# Edits to a minibinder against an isochorismatase-like domain-containing protein

The target is an isochorismatase-like domain-containing protein.

Target sequence: MTKQALIIIDIQNDYFKGGNMELFKPEATLENVLQLEQRFKKDNQPILYIQHINEDSNAGFFIEGTEGVELRKELNPSEKDDIIVKHYPNSFLDTNLQSKLKELDAEQLVICGMMTHMCIDSTTRAAAELGYQPILIEDATATRSLEYSENKVNAEQVQTSFIAALQAFAQVESTNTFLK

Starting binder sequence: QITADEQAELDRIDDPDEREWFADYFENRAAYRAGEPVGPFEPSNGATLSDARKEELRKKLRRLVIRLQRLEQ

Backbone model:
């Protein structure tokens, strides 16, 4: 049996309605994240919660001391579940994530959270390079529209593009396929 | 201004260093709700507390604010 750990990345208020960086349909993503959380809690499998904090207040979101940086109230971290703070897109960079995974004897990471094109992308690639055989739960991720020069890419196209590329690094599954 | 639920949490804290740390955090939260500029969190007793003690307080605070959000609903 492969030892799995669920990593819930950046499910924080600024990405939701009323926040400073609202994503495309973040509530639908949250529903899927909560199903994964519930399954891992039911099965007594490890869950790690990643919280992003921007140290430069000019970033405009995820600022310490604001409600925007706080983890969503629907998440239910127990006292034994780690909440790991990061300051970069890559959840391994300058964090204790890898040492925590070693303590848990985690062999495989199940990845969900936000944003698909940034923290999910960076963390998934790092997990693969470190040998954690990531499973990326594509409908438990969310992104926003992007623009380069005059070229606008809507959130759905951004999502598709990044998920397509991440197949080279991770097994991609829907929430329903993973939970079956 | 800080909420009644935030004040109730402060009233339950016996350790003066912890109470001061949390009070400063809740004032930052209140400034954010009022639309005021907030910088990085810099509690008034941060220079006098050890790094280990500060990390302990940060961990407690991260979990407490999830509960506060639930109460505020």
């Amino acid at each position: 049996m492969t030892k799995q750990a669920l990593i819930i990345i950046d499910i924080q208020n600024d990405y939701f309605k009323g926040g400073n960086m609202e994503l495309f349909k973040p509530e639908a993503t949250l529903e899927n994240v909560l199903q994964l959380e519930q399954r891992f809690k039911k099965d007594n499998q490890p869950i790690l919660y990643i919280q992003h904090i921007n140290e430069d207040s000019n970033a405009g979101f995820f600022i310490e001391g604001t409600e925007g940086v706080e983890l969503r109230k629907e998440l239910n971290p127990s006292e034994k579940d780690d909440i790991i703070v990061k300051h970069y897109p890559n959840s391994f960079l300058d964090t204790n994530l890898q040492s925590k995974l070693k303590e848990l004897d985690a062999e495989q990471l199940v990845i969900c959270g936000m944003m698909t094109h940034m923290c999910i992308d960076s963390t998934t690639r790092a997990a693969a390079e470190l040998g954690y055989q990531p499973i990326l739960i594509e409908d438990a991720t969310a992104t926003r529209s992007l623009e380069y020069s005059e070229n606008k890419v809507n959130a759905e196209q951004v999502q598709t593009s990044f998920i397509a590329a991440l197949q080279a690094f991770a097994q991609v599954e829907s929430t329903n396929t993973f939970l079956k | 201004q800080i909420t009644a639920d935030e004040q109730a949490e402060l009233d339950r804290i016996d350790d003066p260093d912890e109470r001061e740390w949390f009070a400063d955090y809740f004032e930052n939260r209140a400034a954010y709700r009022a639309g005021e500029p907030v910088g990085p969190f810099e509690p008034s007793n941060g220079a006098t507390l050890s790094d280990a003690r500060k990390e302990e307080l940060r961990k407690k605070l991260r979990r407490l604010v999830i509960r506060l959000q639930r109460l505020e609903q």

All structures and outcomes described here come from computational prediction, and none has been measured.

## 1. Candidate R29Y/Q73N

The starting design is the initial baseline. In its second helix, R29 lies against target E67, forms a salt bridge with target E70 and shares a backbone hydrogen bond with target G65. The binder's terminal Q73 only grazes target K73.

The modelled interaction gets much weaker, and the candidate cannot be placed reliably. Removing a positive charge beside the target's glutamates is the likelier cause, although neither edit is tested alone.

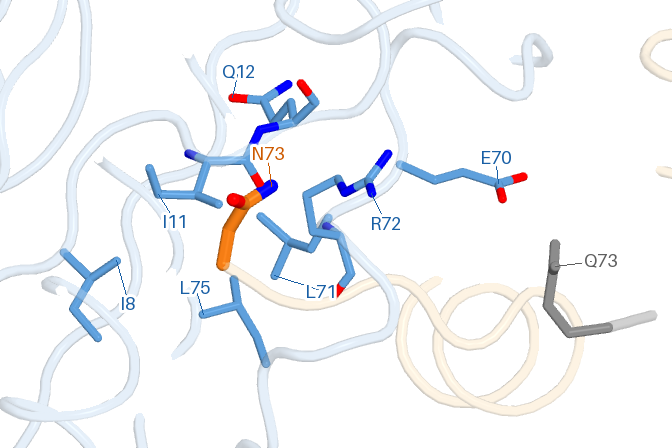
Q73N is superimposed on the baseline pose near target E70, L71 and R72, with the old side chain gray, the new one orange and target residues blue. In every panel, a dashed line is a polar contact in that particular model; the text follows the consensus of the predictions, so the two can differ.

## 2. Candidate R33K/Q69Y

Binder R33, in helix 2, rests against target E67 and forms a salt bridge with it. Binder Q69, in helix 3, hydrogen-bonds to target N13, E70 and the backbone of L71, and touches K73.

The pair is predicted to weaken binding, and the binder's position becomes uncertain. Lysine preserves the charge, whereas tyrosine replaces a compact amide with a bulky ring. This suggests that disrupted hydrogen bonding at position 69 is the greater cost.

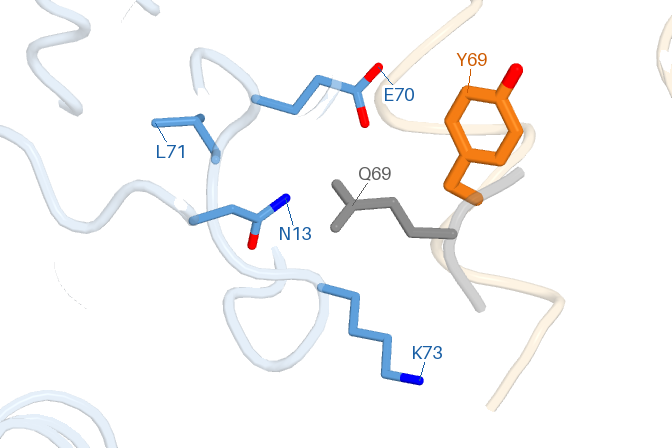
Q69Y is shown with target N13, E70, L71 and K73.

## 3. Candidate P40W/F41W

Both edits fall in the binder loop between helices 2 and 3, where P40 touches target S57 and F41 lies against target E64.

This candidate is a poorer predicted binder than the baseline. W40 contacts target E55 and S57, and W41 contacts E64 and G65. Elsewhere, binder Y25 gains a hydrogen bond to target E70, and binder E72 no longer sits close to the like charge of target E67. These seemingly favorable changes do not explain the result, though the loop may rely on proline's rigidity.

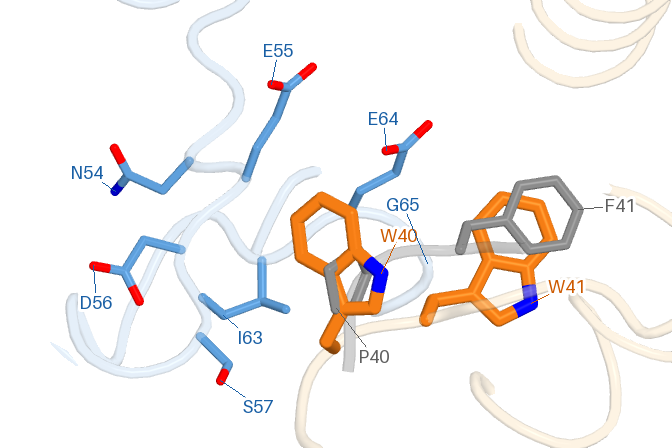
P40W/F41W is shown with target residues including E55, S57, E64 and G65.

## 4. Candidate Q69E

This edit alone replaces the binder amide that hydrogen-bonds to target N13, E70 and the L71 backbone.

Predicted binding weakens sharply, and no dependable arrangement of the complex emerges. Glutamate is nearly the shape of glutamine, but its charged side chain cannot donate hydrogen bonds and would sit next to target E70. The site therefore appears to need the amide's chemistry as well as its size.

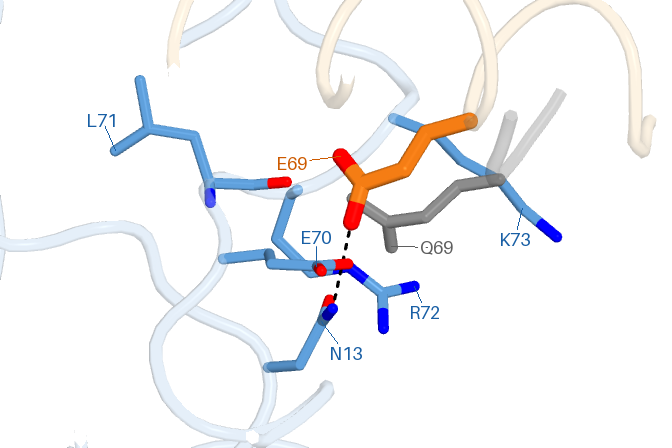
Q69E is shown among target N13, E70, L71, R72 and K73.

## 5. Candidate F41Y/I66F

Binder F41 contacts target E64 from the loop. Binder I66, in helix 3, fills a nonpolar patch formed by target L71 and P77.

The result is a far poorer predicted binder with no well-defined placement. Phenylalanine is still hydrophobic, but its broad ring may not fit where isoleucine does. The added hydroxyl at position 41 could also contribute.

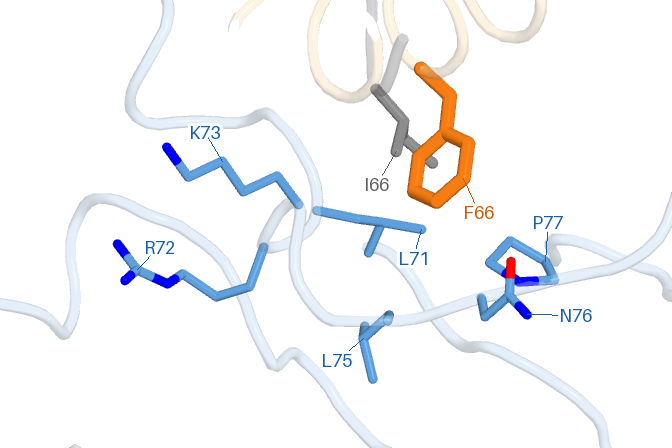
I66F is shown beside target residues including L71, K73 and P77.

## 6. Candidate Y25K/F41Y

The ring of Y25, in binder helix 2, lies over target G65, and that of binder F41 meets the adjacent E64.

Together the edits are predicted to weaken binding greatly, leaving the docking unresolved. Glycine exposes the target backbone, and flexible lysine probably replaces tyrosine poorly there, despite the nearby acidic residues. F41Y is shared with the preceding candidate, so it may carry part of both losses.

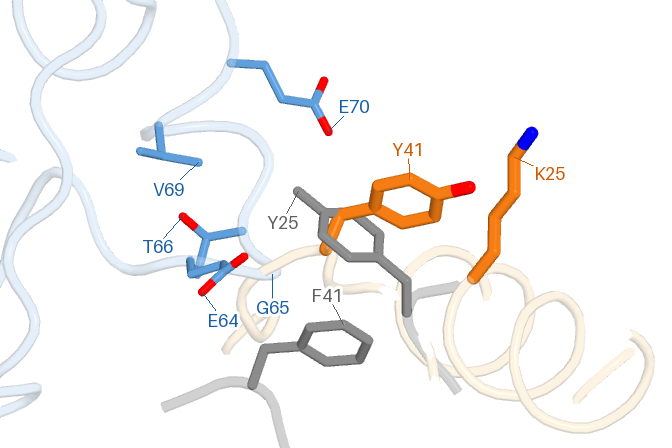
Y25K/F41Y is overlaid on the baseline pose near target E64, G65, T66 and E70.

## 7. Candidate N28Y

Binder N28 lies about a helical turn beyond Y25 and also touches target G65.

With this single edit, the modelled interaction becomes far weaker and the binding geometry is unreliable. A plausible explanation is that helix 2 approaches the target backbone too closely here to accommodate a rigid aromatic ring.

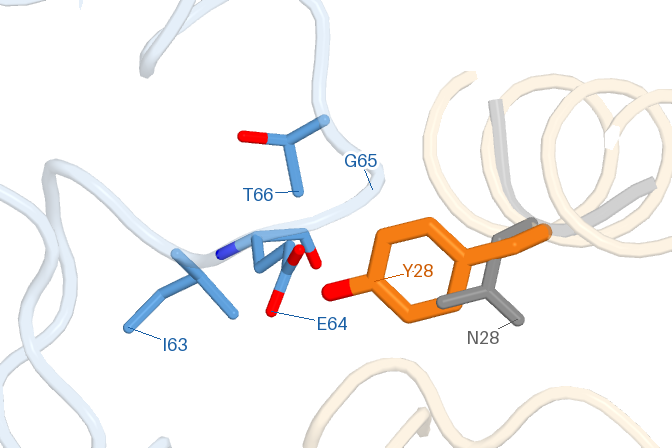
N28Y is overlaid on the baseline pose beside target I63, E64, G65 and T66.

## 8. Candidate F41L/I66K

These edits replace the binder's F41 ring next to target E64 and its I66 side chain against target L71 and P77.

A large loss of binding is predicted, with no trustworthy model of the complex. Lysine would bring a charge into a nonpolar contact flanked by target R72 and K73, which is probably unfavorable. Leucine also offers less surface than phenylalanine, and the two effects cannot be separated.

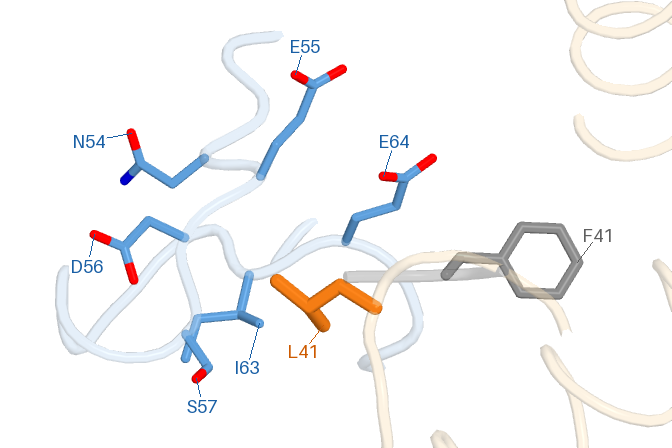
F41L is shown near target residues including S57, I63 and E64.

## 9. Candidate D5A/N28Q

Binder D5, in helix 1, has no persistent contact with the target. Binder N28 touches target G65.

The modelled interaction gets stronger, and this candidate becomes the baseline. Q28 retains the G65 contact and adds a hydrogen bond to the backbone of target E64, while A5 makes no steady contact. The extra methylene of glutamine seems to supply reach without the bulk of tyrosine. Both replacements also tend to favor helices, so the gain cannot be assigned to the hydrogen bond alone.

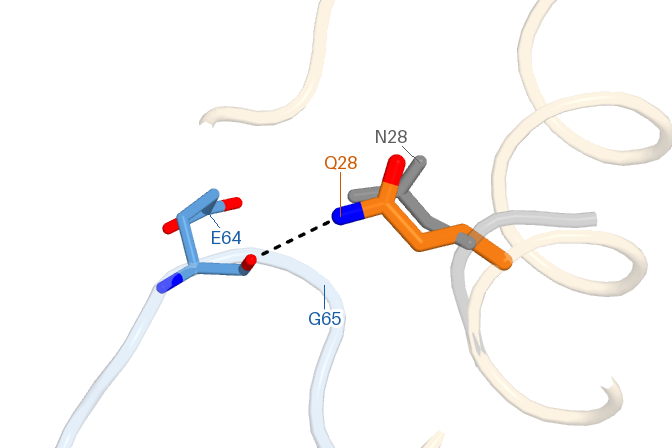
N28Q is shown beside target E64 and G65.

## 10. Candidate E9V

Binder E9 belongs to helix 1 and has no lasting contact with the target.

The edit is predicted to strengthen binding and joins D5A/N28Q in the baseline. V9 does not engage the target either, so the contacts offer no explanation. Removing a negative charge may help against an acidic target surface, or the binder's own fold may adjust.

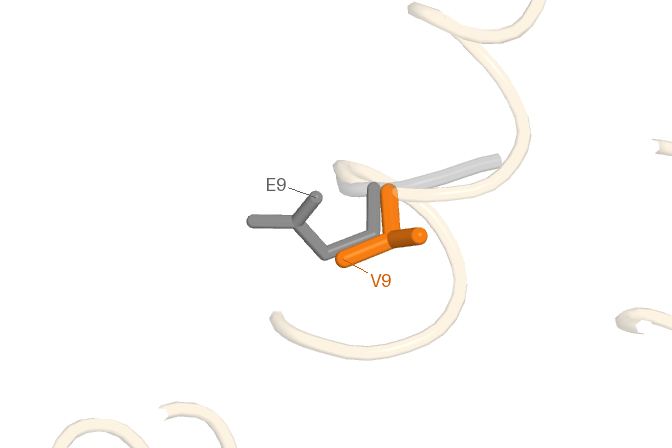
E9V is shown with no target residue near enough to draw.

## 11. Candidate V65T/Q69M

In binder helix 3, V65 rests against target E70, while Q69 hydrogen-bonds to target N13, E70 and the L71 backbone.

Compared with the updated baseline, this is a much poorer predicted binder. T65 still touches target E70, and M69 contacts E70 and K73, but the hydrogen bonds at position 69 are gone. Their loss is the probable cause, consistent with Q69Y and Q69E, although a cost from V65T cannot be excluded.

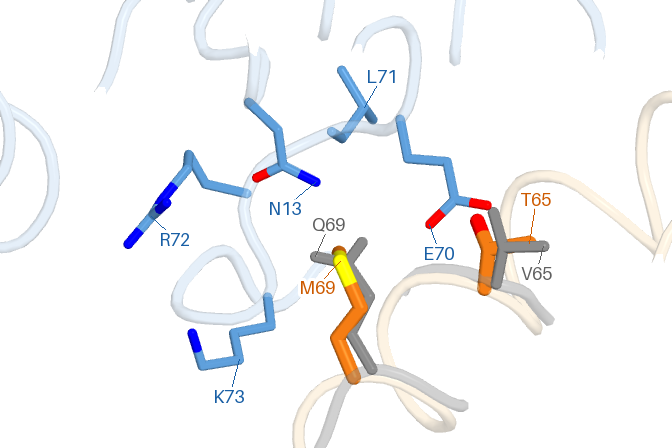
V65T/Q69M is shown with target N13, E70, L71, R72 and K73.

## 12. Candidate R33V/E72K

Both binder positions face target E67. R33 forms a salt bridge with it, whereas E72, at the end of helix 3, brings a like charge close to it.

The modelled interaction weakens markedly, and the binder finds no convincing position. E72K might be expected to relieve repulsion, but valine cannot maintain the salt bridge, and that loss may dominate. The value of E72K alone remains unknown.

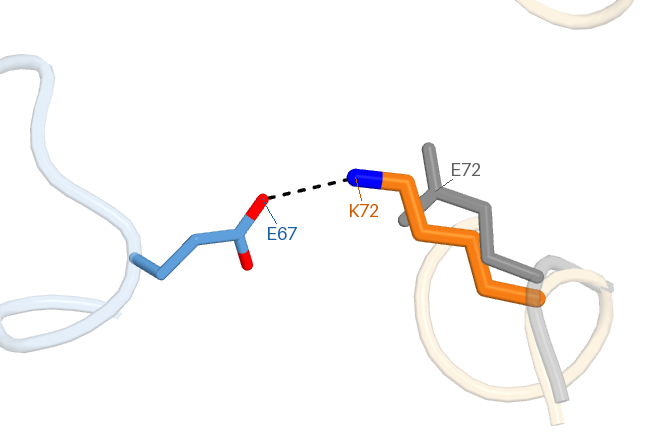
E72K is shown with target E67.

## 13. Candidate E6A/W21F

Neither E6 in binder helix 1 nor W21 in helix 2 touches the target consistently.

This candidate is a better predicted binder, and both edits pass into the baseline. A6 and F21 likewise make no steady target contact. However, binder R58 now lies against target E64 and forms a salt bridge with it, while binder R33 keeps its salt bridge to target E67 but fits less closely. The benefit appears indirect, perhaps arising from a shift in how the helices sit together or from reduced negative charge.

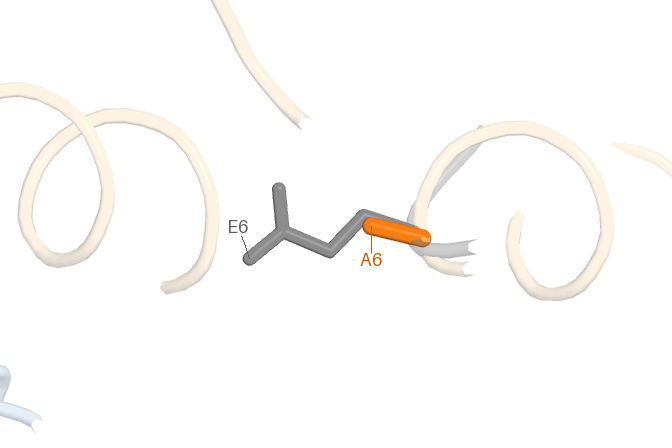
E6A is shown with no target residue within drawing range.

## 14. Candidate Y25F/V38L

In the present baseline, binder Y25 covers target G65 and hydrogen-bonds to its backbone. Binder V38, in the loop, only brushes target S57 and T66.

Binding is predicted to weaken substantially, and the orientation on the target is doubtful. Phenylalanine keeps the ring but lacks the hydroxyl. Taken with Y25K, this suggests that both features of tyrosine matter, although the larger L38 could also crowd the loop.

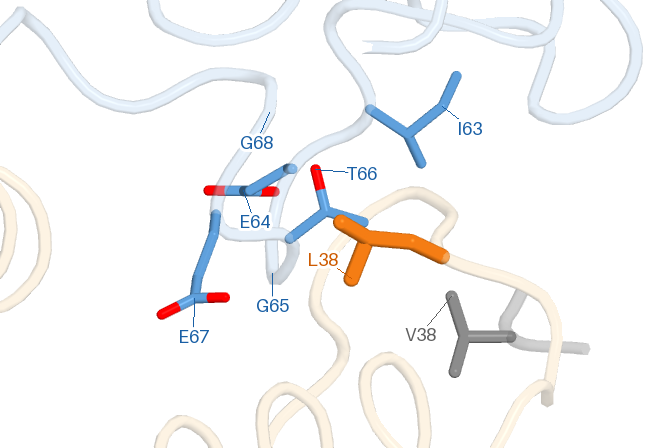
V38L is superimposed on the baseline pose near target residues including E64, G65 and T66.

## 15. Candidate R58G/I66T

Both edits lie in binder helix 3, where R58 forms a salt bridge with target E64 and I66 contacts target L71, K73 and P77.

The modelled interaction is much weaker, with no settled binding mode. Glycine removes the salt bridge and tends to destabilize helices, while threonine makes a nonpolar contact smaller and more polar. Either could account for the loss.

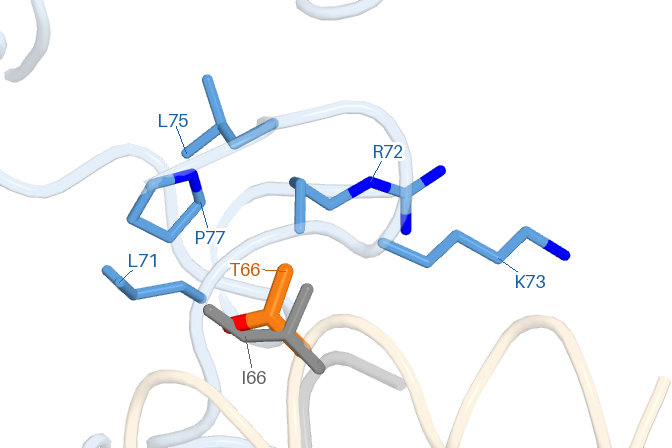
I66T is shown with target L71, R72, K73, L75 and P77.

## Final design and target preferences

The best design, from candidate 13, carries D5A/E6A/E9V/W21F/N28Q. It is a far better predicted binder than the starting design, and its interface is modelled with confidence.

Final binder sequence: QITAAAQAVLDRIDDPDEREFFADYFEQRAAYRAGEPVGPFEPSNGATLSDARKEELRKKLRRLVIRLQRLEQ

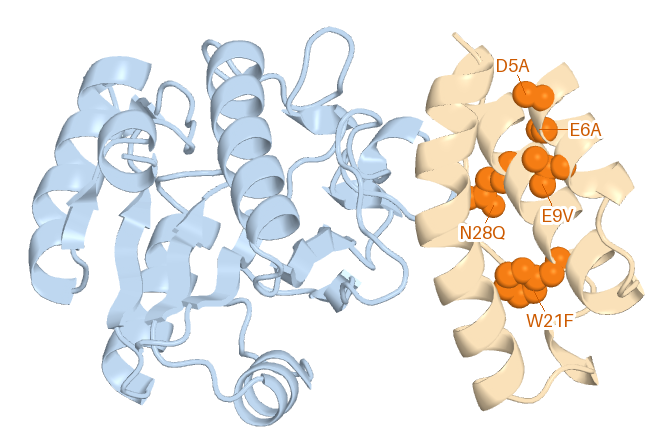
The final complex is shown with the target pale blue, the binder pale orange and the side chains that differ from the start as orange spheres.

The predictions favor a binder that pairs hydrogen bonds to exposed target backbone with positive charges at the target's glutamates. In binder helix 2, this means tyrosine at 25 against target G65, glutamine at 28 reaching the E64 backbone, and arginines at 29 and 33 facing E67, with R29 also engaging E70. Binder F41 and R58 both meet target E64.

In helix 3, the favored residues are glutamine at 69, bonding to target N13, E70 and L71, and isoleucine at 66, against target L71 and P77. Binder R63 bonds to the backbone of target S78 and D81, and binder R70 to that of K73 and L75, though neither arginine is varied.

The clearest things to avoid, each tested alone, are an acid at binder position 69 and a bulky ring at 28. Paired edits also argue against losing the salt bridges, replacing Y25, enlarging the loop residues, or putting aromatic, charged or polar side chains at 66. Outside the interface, the predictions favor small nonpolar residues in place of the acidic D5, E6 and E9 of helix 1, alongside phenylalanine at 21, with only E9V shown to help by itself.